Supplementary Note: Sequential mutations in a two-helix minibinder against a gamma-glutamylcyclotransferase family protein

The target is a gamma-glutamylcyclotransferase family protein from Verrucomicrobiales, and the sequence used may be one domain of it: MSEIRHRVFVYGTLRSGGSNHHRMAGAVLVAPASVRGRLYRIDWYPGVVLDAESDAVVGEVYDVDGSMLAALDEYEGSEYRRVEATAALEDGNHVAALIWEWRLEVDEARRIESGDWLEAMPSQRSRSRKTSGGEDPRPPISGFAG
The starting binder, a minibinder of 72 residues and the first reference, has the sequence: QLSEEEREHEARLAELQAEFEAADEEYHERKLIYKKEGPVNPEKRPLYRRQYLRAKREARRAFQAWEEQAAQ

Backbone model:
Amino acid sequence: MSEIRHRVFVYGTLRSGGSNHHRMAGAVLVAPASVRGRLYRIDWYPGVVLDAESDAVVGEVYDVDGSMLAALDEYEGSEYRRVEATAALEDGNHVAALIWEWRLEVDEARRIESGDWLEAMPSQRSRSRKTSGGEDPRPPISGFAG
Amino acid sequence: QLSEEEREHEARLAELQAEFEAADEEYHERKLIYKKEGPVNPEKRPLYRRQYLRAKREARRAFQAWEEQAAQ
Repeated sequence: MSEIRHRVFVYGTLRSGGSNHHRMAGAVLVAPASVRGRLYRIDWYPGVVLDAESDAVVGEVYDVDGSMLAALDEYEGSEYRRVEATAALEDGNHVAALIWEWRLEVDEARRIESGDWLEAMPSQRSRSRKTSGGEDPRPPISGFAG
Repeated sequence: QLSEEEREHEARLAELQAEFEAADEEYHERKLIYKKEGPVNPEKRPLYRRQYLRAKREARRAFQAWEEQAAQ
């Protein structure tokens, strides 16, 4: 019997088409979505500060189980805190979803005004996922919680 | 049809992107080890921290190299 399900909102490379999307294996995409906030370039990775008065941050809502939620906590780390936000789905509905909000200082000069990380960072789109079958003996990435 | 110069540029971008992806994967692996194994292995925590910080710097450098190529 599956455990409690969680809705999570992702806004970086875990999104569809992002370079780390494979880490979402096992998660069920609910919908493209947005949250109100400010998107920043922290380093080569993003951070969001939630702000109901700001424009939309582009992302996706996924349905994950508890083991995947724990794996996402480990993946994001202590520089983020997991909080609940209201996500606006593409169909106009709103849902509560968990988001990893950036906890530390931000540089206003590094704000991404479009709110769309993959648009702003084309290098982090999944363009190198092609692989030849059967030759790689390494453990599959499916050992990531999903 | 891409020119020869455009083909060389795209090939270099792909190469740098693959290098960044590998560095980013190593960074996440070292981050996990440091954050999860470090607290329960205090004798090894300084080693894990050095490995984590080195991997972070390498991912940053690899991303910057991609950015520099892309600006051309």
All structures and binding outcomes described here are outputs of a structure prediction model; none is a laboratory measurement.

The first mutant carries one mutation, Glu67→Pro, near the end of binder helix 2. Scored by computation, the Glu67→Pro variant is predicted to be detrimental to binding, and the reference is kept. In the reference, Glu67 forms a salt bridge with target Arg41. Proline has no charge to offer that arginine, and it is also poorly tolerated within helices, so either effect may contribute. The model gives no reliable placement for the mutant, so its new contacts cannot be described.

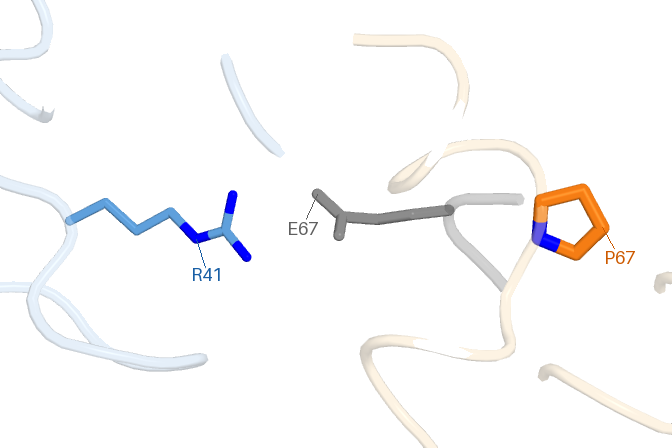
Close-up of Glu67→Pro, with the old side chain in gray, the new one in orange and target Arg41 in blue. Only one of the repeated predictions is pictured each time, with dashes for its possible hydrogen bonds; only those that persist from model to model count as bonds in the text.

The second mutant carries Arg60→Gln, in the middle of the helix 2 face that meets the target. It seems that the Arg60→Gln variant would bind the target less strongly than the reference, according to the prediction, and it is not carried forward. Arg60 lies against target Asp43 and Trp44 and forms a salt bridge with Asp43. Glutamine is polar but neutral, so the likely cost is the loss of a positive charge facing an acidic residue. Here too the mutant's placement is too uncertain for its contacts to be read.

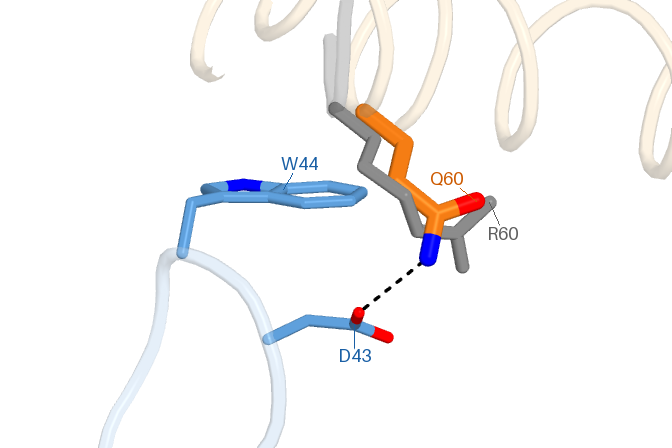
Close-up of Arg60→Gln, with target Asp43 and Trp44.

The third mutant carries Gln17→Ser, toward the start of the helix 1 interface. Think of Gln17→Ser as a predicted downgrade to binding; the reference stands. The side chain of Gln17 hydrogen-bonds to the backbone of target Ser123 and Arg125 and also rests against target Arg127. Serine is polar as well but considerably shorter, and it probably cannot cover the same ground. The mutant's own contacts remain unresolved.

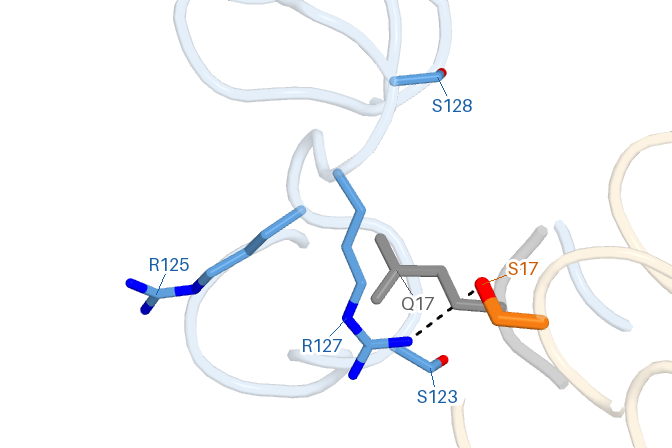
Close-up of Gln17→Ser, with target Ser123, Arg125, Arg127 and Ser128.

The fourth mutant combines Asp24→Trp in helix 1 with Ala59→Tyr and Phe63→Ser in helix 2. Incorporating all three is predicted to reduce affinity by a large margin, and none is retained. The three residues share one neighbor, target Trp44: Asp24 hydrogen-bonds to it and to target Asn20, Ala59 sits against it, and Phe63 covers it along with target Arg41 and Gln124. The mutations put two bulky aromatic side chains where small ones were and remove an aromatic one, which plausibly upsets the fit around Trp44. No dependable pose is available, and the harm cannot be assigned to any one of the three.

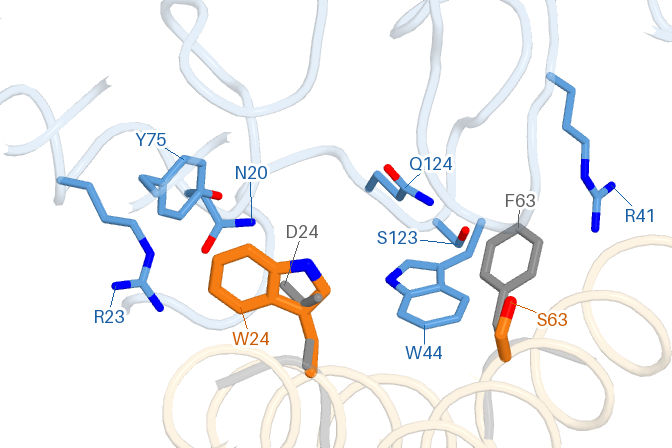
Close-up of Asp24→Trp and Phe63→Ser, the variant laid onto the earlier design's pose, with target Asn20, Arg23, Arg41, Trp44, Tyr75, Ser123 and Gln124.

The fifth mutant carries Lys56→Asn, at the start of the helix 2 contact surface. Carrying Lys56→Asn, the binder is, in relation to the reference, impaired in predicted binding, and the lysine is kept. Lys56 lies along target Trp44, where its long side chain can cover part of the aromatic ring system. Asparagine is much shorter and uncharged, so it probably offers less cover. The model does not place this mutant with confidence, so the inference rests on the lost contact alone.

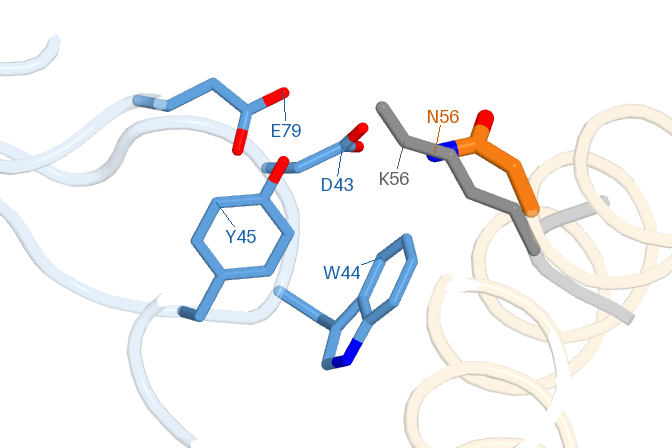
Close-up of Lys56→Asn, with target Asp43, Trp44, Tyr45 and Glu79.

The sixth mutant carries His28→Phe, in the middle of helix 1. Scored by computation, the His28→Phe variant is predicted to be beneficial, and it becomes the new reference. His28 hydrogen-bonds to target Tyr75 and lies against it. Phe28 gives up that hydrogen bond but contacts target Arg23, Tyr75 and Ile141. An apolar aromatic ring likely suits the tyrosine and isoleucine better than the more polar histidine does. Other contacts change as well: binder Glu25 gains a salt bridge with target Arg138, and binder Glu29 now touches target Phe144, while Gln17 loses its bond to Arg125 and Trp66 its contact with Pro122.

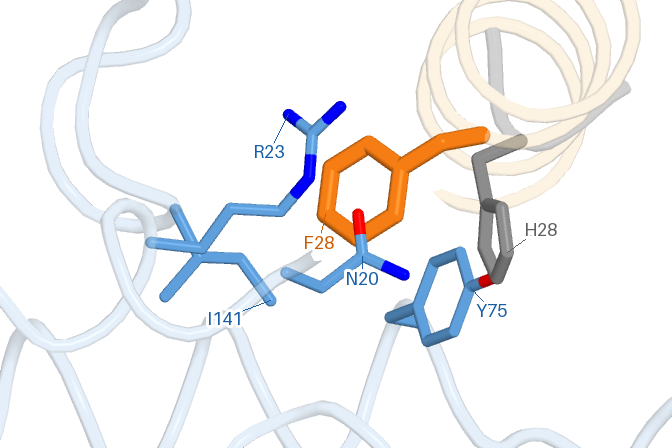
Close-up of His28→Phe, with target Asn20, Arg23, Tyr75 and Ile141.

The seventh mutant, built on the Phe28 reference, carries Trp66→Gln, near the end of the helix 2 interface. It seems that the Trp66→Gln variant would bind the target less strongly than the reference, as modeled, and the tryptophan stays. Both side chains touch target Ser123, so the local contact list hardly changes. The binder as a whole shifts, however, and helix 1 loses the Glu25 salt bridge with target Arg138, the Glu29 contact with Phe144 and the Lys31 packing against Tyr75. One possible reading is that the large tryptophan helps hold the binder in position and the smaller glutamine does so less well.

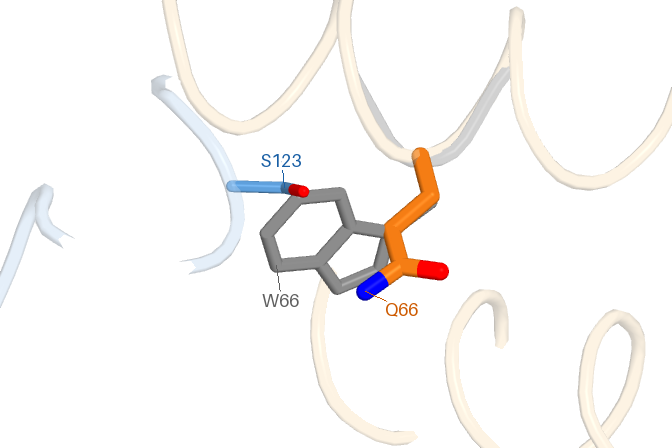
Close-up of Trp66→Gln, the old binder laid onto the new pose, with target Ser123.

The eighth mutant returns to Arg60→Gln, now in the Phe28 background. Think of Arg60→Gln as a predicted downgrade to binding here too; it is not adopted. This time the placement is clear. Gln60 still touches target Trp44 and hydrogen-bonds to Asp43, but the arginine's salt bridge with Asp43 is gone. A neutral hydrogen bond is probably a poorer match for the aspartate than a full positive charge. Nearby, binder Lys56 also loses its hydrogen bond to, and packing against, target Tyr45.

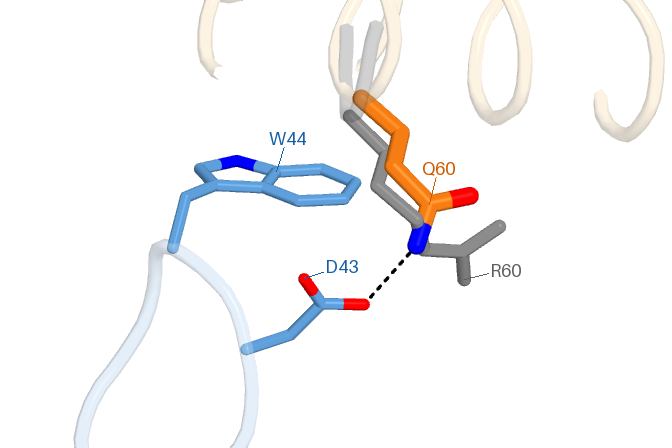
Close-up of Arg60→Gln in the Phe28 background, with target Asp43 and Trp44.

The ninth mutant changes the same residue to an acid, Arg60→Glu. Incorporating Arg60→Glu is predicted to reduce affinity, and the reference is unchanged. Glu60 keeps contact with target Trp44 but brings a negative charge close to the negative charge of target Asp43, where the arginine had formed a salt bridge. Repulsion between like charges is the likely penalty. As with glutamine, the Lys56 contacts with target Tyr45 disappear.

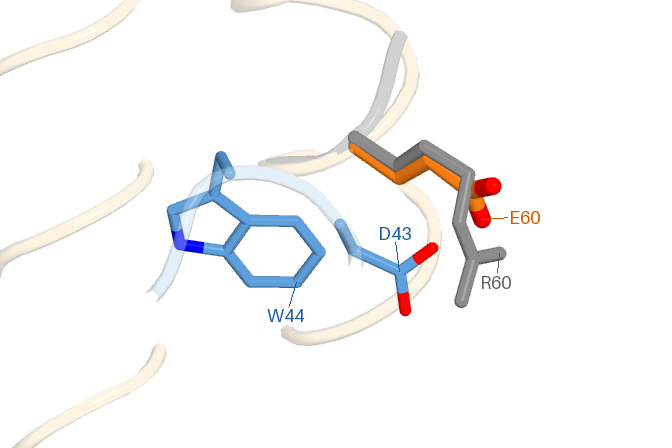
Close-up of Arg60→Glu, with target Asp43 and Trp44.

The tenth mutant carries Lys31→Arg, in the second half of helix 1. Carrying Lys31→Arg, the binder is, in relation to the reference, impaired in predicted binding, so Lys31 remains. The lysine side chain hydrogen-bonds to the backbone of target Tyr75 and packs against that residue. Arginine preserves the charge and hydrogen-bonds to the backbone of both Tyr75 and Glu76, yet its packing on Tyr75 is no longer seen. Elsewhere, Leu32 loses Tyr75 and Lys56 loses Tyr45, while Phe63 gains target Met121. These mixed changes do not clearly explain the result.

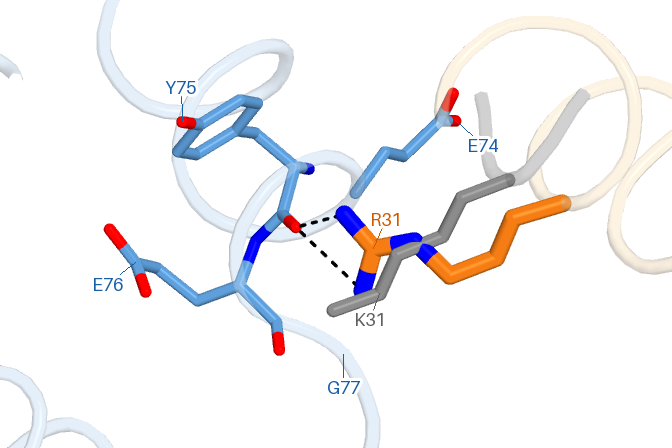
Close-up of Lys31→Arg, with target Glu74, Tyr75, Glu76 and Gly77.

The eleventh mutant combines three helix 1 mutations, Glu25→Leu, Glu29→Phe and Lys31→Glu. Scored by computation, this triple variant is predicted to be strongly detrimental, and it is set aside. In the reference, Glu25 forms salt bridges with target Arg23 and Arg138, Glu29 touches target Phe144, and Lys31 hydrogen-bonds to the Tyr75 backbone. The mutations remove two acids, one of them paired with arginines, and reverse the charge at position 31, so lost charge pairing is a reasonable suspect. The new pose is not trustworthy, and the three effects cannot be separated.

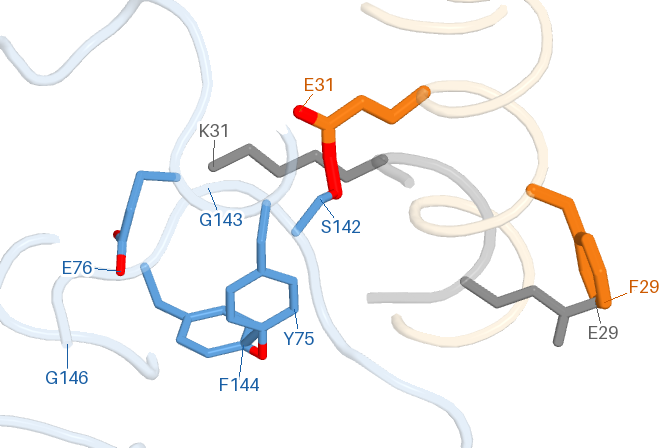
Close-up of Lys31→Glu and Glu29→Phe, with target Tyr75, Glu76, Ser142, Gly143, Phe144 and Gly146.

The twelfth mutant combines Glu29→Gln and Lys35→Asp in helix 1 with Arg60→Ile in helix 2. It seems that this variant would bind the target far less strongly than the reference, by the model's estimate, and it is not carried forward. Glu29 touches target Phe144, Lys35 lies against target Glu74, and Arg60 pairs with target Asp43. Aspartate at position 35 would face an acidic neighbor, and isoleucine at position 60 cannot form a salt bridge, so poorer charge matching probably contributes. No reliable placement supports a finer account, and the share of each mutation is unknown.

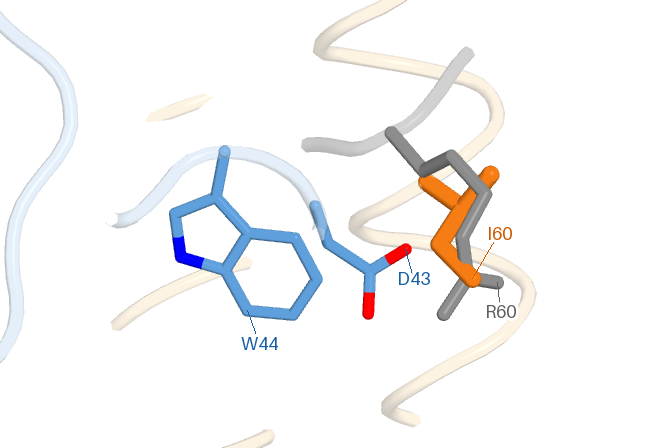
Close-up of Arg60→Ile, with target Asp43 and Trp44.

The thirteenth mutant combines Glu21→Asp, Glu25→Asp and Lys35→Arg, all in helix 1. Think of this trio as a predicted upgrade to binding; it is carried forward as the new reference. Every charge keeps its sign. Asp21 still touches target Arg127 but no longer forms a salt bridge with it, whereas Asp25 pairs with target Arg127 and Arg138, having given up Arg23. Arg35 keeps the contact with target Glu74 and adds Gly77. Binder Glu29 gains a salt bridge with target Arg23, and Phe28 reaches target Asn20. The acids may simply be better distributed among the target's arginines, but the three mutations arrive together and none can be credited alone.

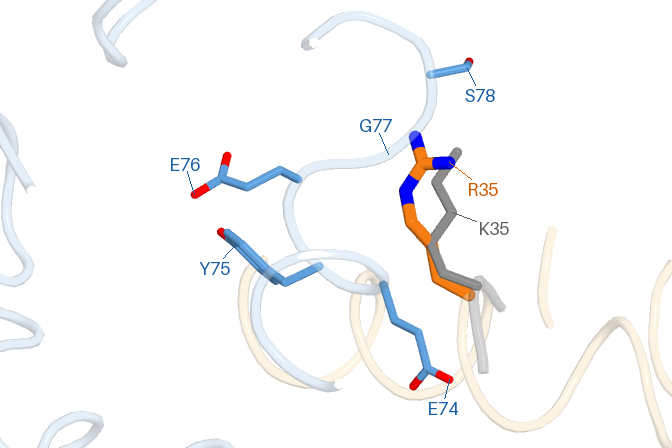
Close-up of Lys35→Arg, with target Glu74, Tyr75, Glu76, Gly77 and Ser78.

The fourteenth mutant combines Gln17→His, Asp24→Asn and Lys31→Arg, again all in helix 1. Incorporating them is predicted to reduce affinity greatly, and the reference stays in place. The glutamine's hydrogen bond to the Ser123 backbone is lost, and His17 makes only a marginal contact with target Arg138. Asn24 hydrogen-bonds to target Asn20 and Trp44, and Arg31 keeps the bond to the Tyr75 backbone. The whole pose shifts: Phe20 loses target Gln124, Asp21 loses Arg127 and Asp25 loses its packing on Arg138, although Lys36 gains a salt bridge with target Glu74 and Ala70 touches Pro122. The loss of the position 17 anchor may matter, but the combination does not isolate it.

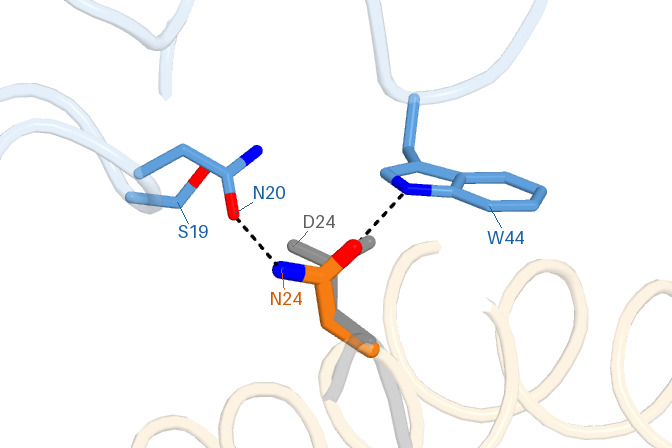
Close-up of Asp24→Asn, the old binder laid onto the new pose, with target Ser19, Asn20 and Trp44.

The fifteenth mutant carries Gln17→His alone. Carrying Gln17→His, the binder is, in relation to the reference, impaired in predicted binding, and Gln17 is retained. The contacts would not suggest this. His17 hydrogen-bonds to the backbone of target Ser123 and Arg125 and packs against Ser123 and Arg127, more than the glutamine manages. Asp24 also gains a hydrogen bond to target Asn20, and Asp25 a salt bridge with Arg23. The cause of the decline is not visible in the interface.

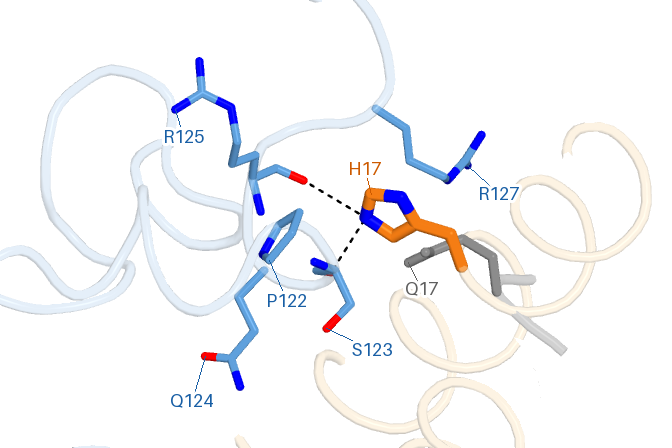
Close-up of Gln17→His, with target Pro122, Ser123, Gln124, Arg125 and Arg127.

The sixteenth mutant carries Leu32→Phe, on the part of helix 1 that faces target Tyr75 and Phe144. Scored by computation, the Leu32→Phe variant is predicted to be inconsequential, and the reference keeps its leucine. Phe32 retains both of those contacts and adds target Ala71 and Ile141, as a larger apolar side chain might. Against this, Glu29 loses its salt bridge with target Arg23, and Ile33 loses Phe144 and Gly146. Gains and losses may roughly cancel.

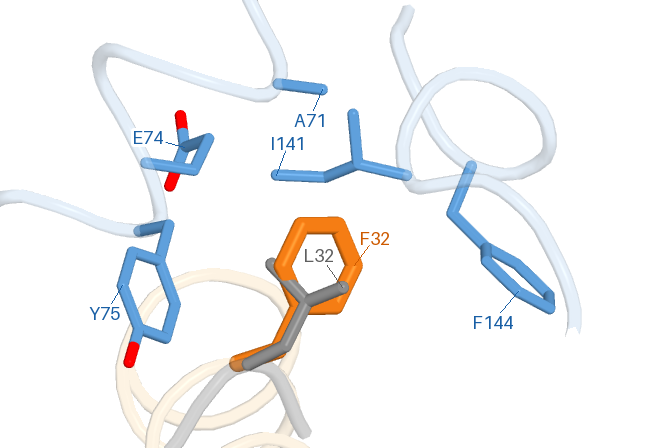
Close-up of Leu32→Phe, with target Ala71, Glu74, Tyr75, Ile141 and Phe144.

The seventeenth mutant combines Glu29→Ile, Lys31→Arg and Leu32→Phe. It seems that this variant would bind the target far less strongly than the reference, as predicted, and it is not adopted. Glu29 forms a salt bridge with target Arg23 and touches Phe144; Ile29 has no lasting contact with the target. Arg31 hydrogen-bonds to the backbone of Tyr75 and Glu76 and forms a salt bridge with target Glu79, while Phe32 meets Glu74, Tyr75 and Phe144. Replacing an acid that pairs with an arginine by an apolar residue is a likely part of the problem, though the mutations are not separated.

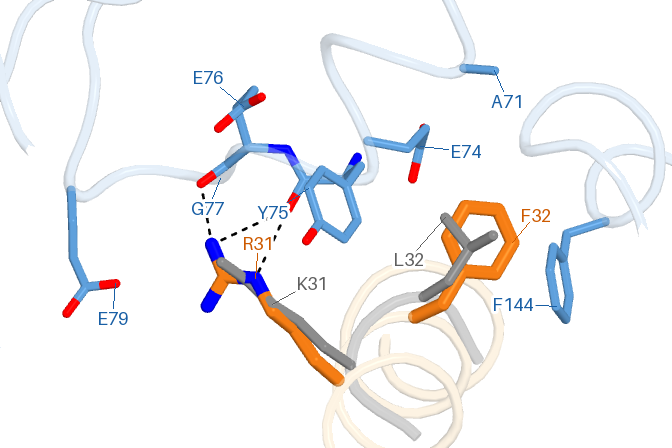
Close-up of Leu32→Phe and Lys31→Arg, with target Ala71, Glu74, Tyr75, Glu76, Gly77, Glu79 and Phe144.

The eighteenth mutant tests Trp66→Gln again, in the current reference. Think of Trp66→Gln as a large predicted downgrade to binding; the tryptophan is kept. Gln66 still touches target Ser123, as Trp66 does. Gln17, however, loses both its hydrogen bond to the Ser123 backbone and its packing there, and Phe28 loses Asn20. Asp24, Asp25 and Phe63 gain contacts with target Asn20, Arg23 and Gln124 respectively. The smaller, non-aromatic side chain may again support the interface less well, but the contacts alone do not account for so large a drop.

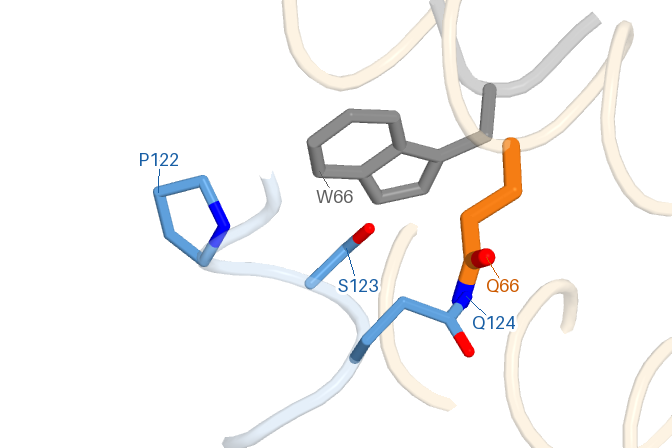
Close-up of Trp66→Gln in the later background, with target Pro122, Ser123 and Gln124.

The nineteenth mutant combines Phe28→Trp, Lys31→Gln and Lys36→Arg in helix 1. Incorporating them is predicted to reduce affinity greatly, and the reference is unchanged. Trp28 keeps target Asn20, Arg23 and Tyr75, adds Leu14 and a hydrogen bond to Asn20, but loses Ile141. Gln31 keeps its bond to the Tyr75 backbone without the lysine's charge. Arg36 exchanges a hydrogen bond to the Phe144 backbone for a salt bridge with target Glu74. Glu29 loses both Arg23 and Phe144. The larger ring at position 28 may fit less well, but no single mutation can be blamed.

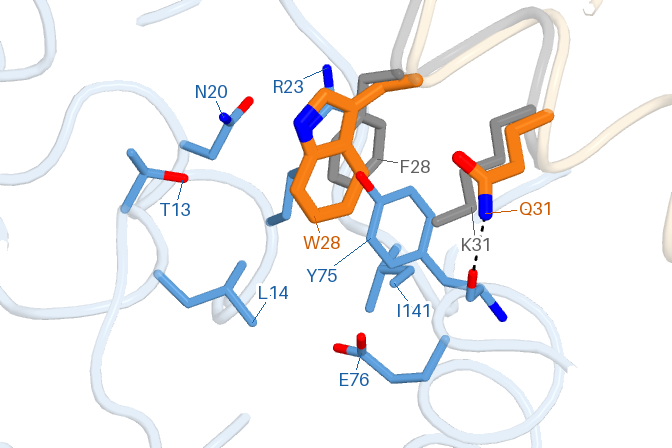
Close-up of Phe28→Trp and Lys31→Gln, with target Thr13, Leu14, Asn20, Arg23, Tyr75, Glu76 and Ile141.

The overall best design is therefore the thirteenth mutant, which differs from the starting binder by His28→Phe, Glu21→Asp, Glu25→Asp and Lys35→Arg and is predicted to bind far better than it: QLSEEEREHEARLAELQAEFDAADDEYFERKLIYRKEGPVNPEKRPLYRRQYLRAKREARRAFQAWEEQAAQ

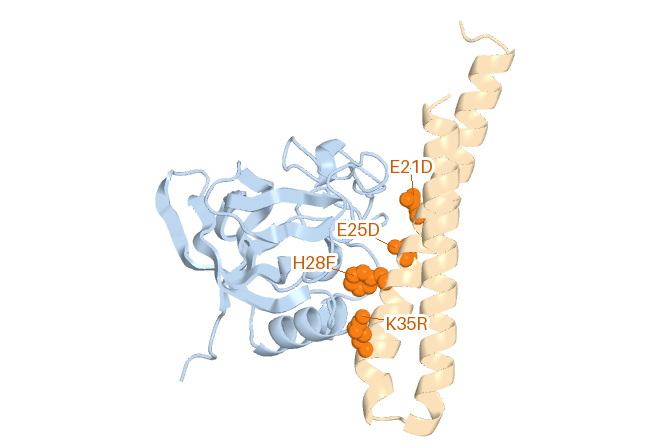
The whole complex, with the target in pale blue, the binder in pale orange and the side chains that differ from the starting binder as orange spheres.

Taken together, the predictions favor a binder that matches this target's charges and covers its exposed aromatic residues. On helix 2, position 60 calls for arginine opposite target Asp43; glutamine and glutamate each fare worse alone, and isoleucine appears only in a poor combination. Position 56 favors a long lysine over asparagine beside target Trp44, position 66 favors tryptophan over glutamine near Ser123, and position 67 favors glutamate over proline opposite Arg41. On helix 1, position 28 favors phenylalanine over histidine against target Tyr75 and Ile141; tryptophan there is tested only alongside other changes. Position 17 favors glutamine over serine or histidine, although the contacts do not explain the histidine result.

Position 31 favors lysine over arginine, with glutamate and glutamine seen only in poor combinations. Position 32 accepts leucine or phenylalanine about equally. Acids at positions 21, 25 and 29 lie near target arginines, and a basic residue at position 35 lies near Glu74. Aspartate at 21 and 25 with arginine at 35 is favored as a set, while every replacement of Glu29 occurs in a multiple mutant that fares far worse. Asp24, Ala59 and Phe63 surround target Trp44 and are best left alone until tested singly. What the predictions advise against is neutralizing or reversing Arg60 and trimming the large side chains at 56 and 66. They also caution that keeping, or even adding, contacts does not guarantee a better predicted outcome.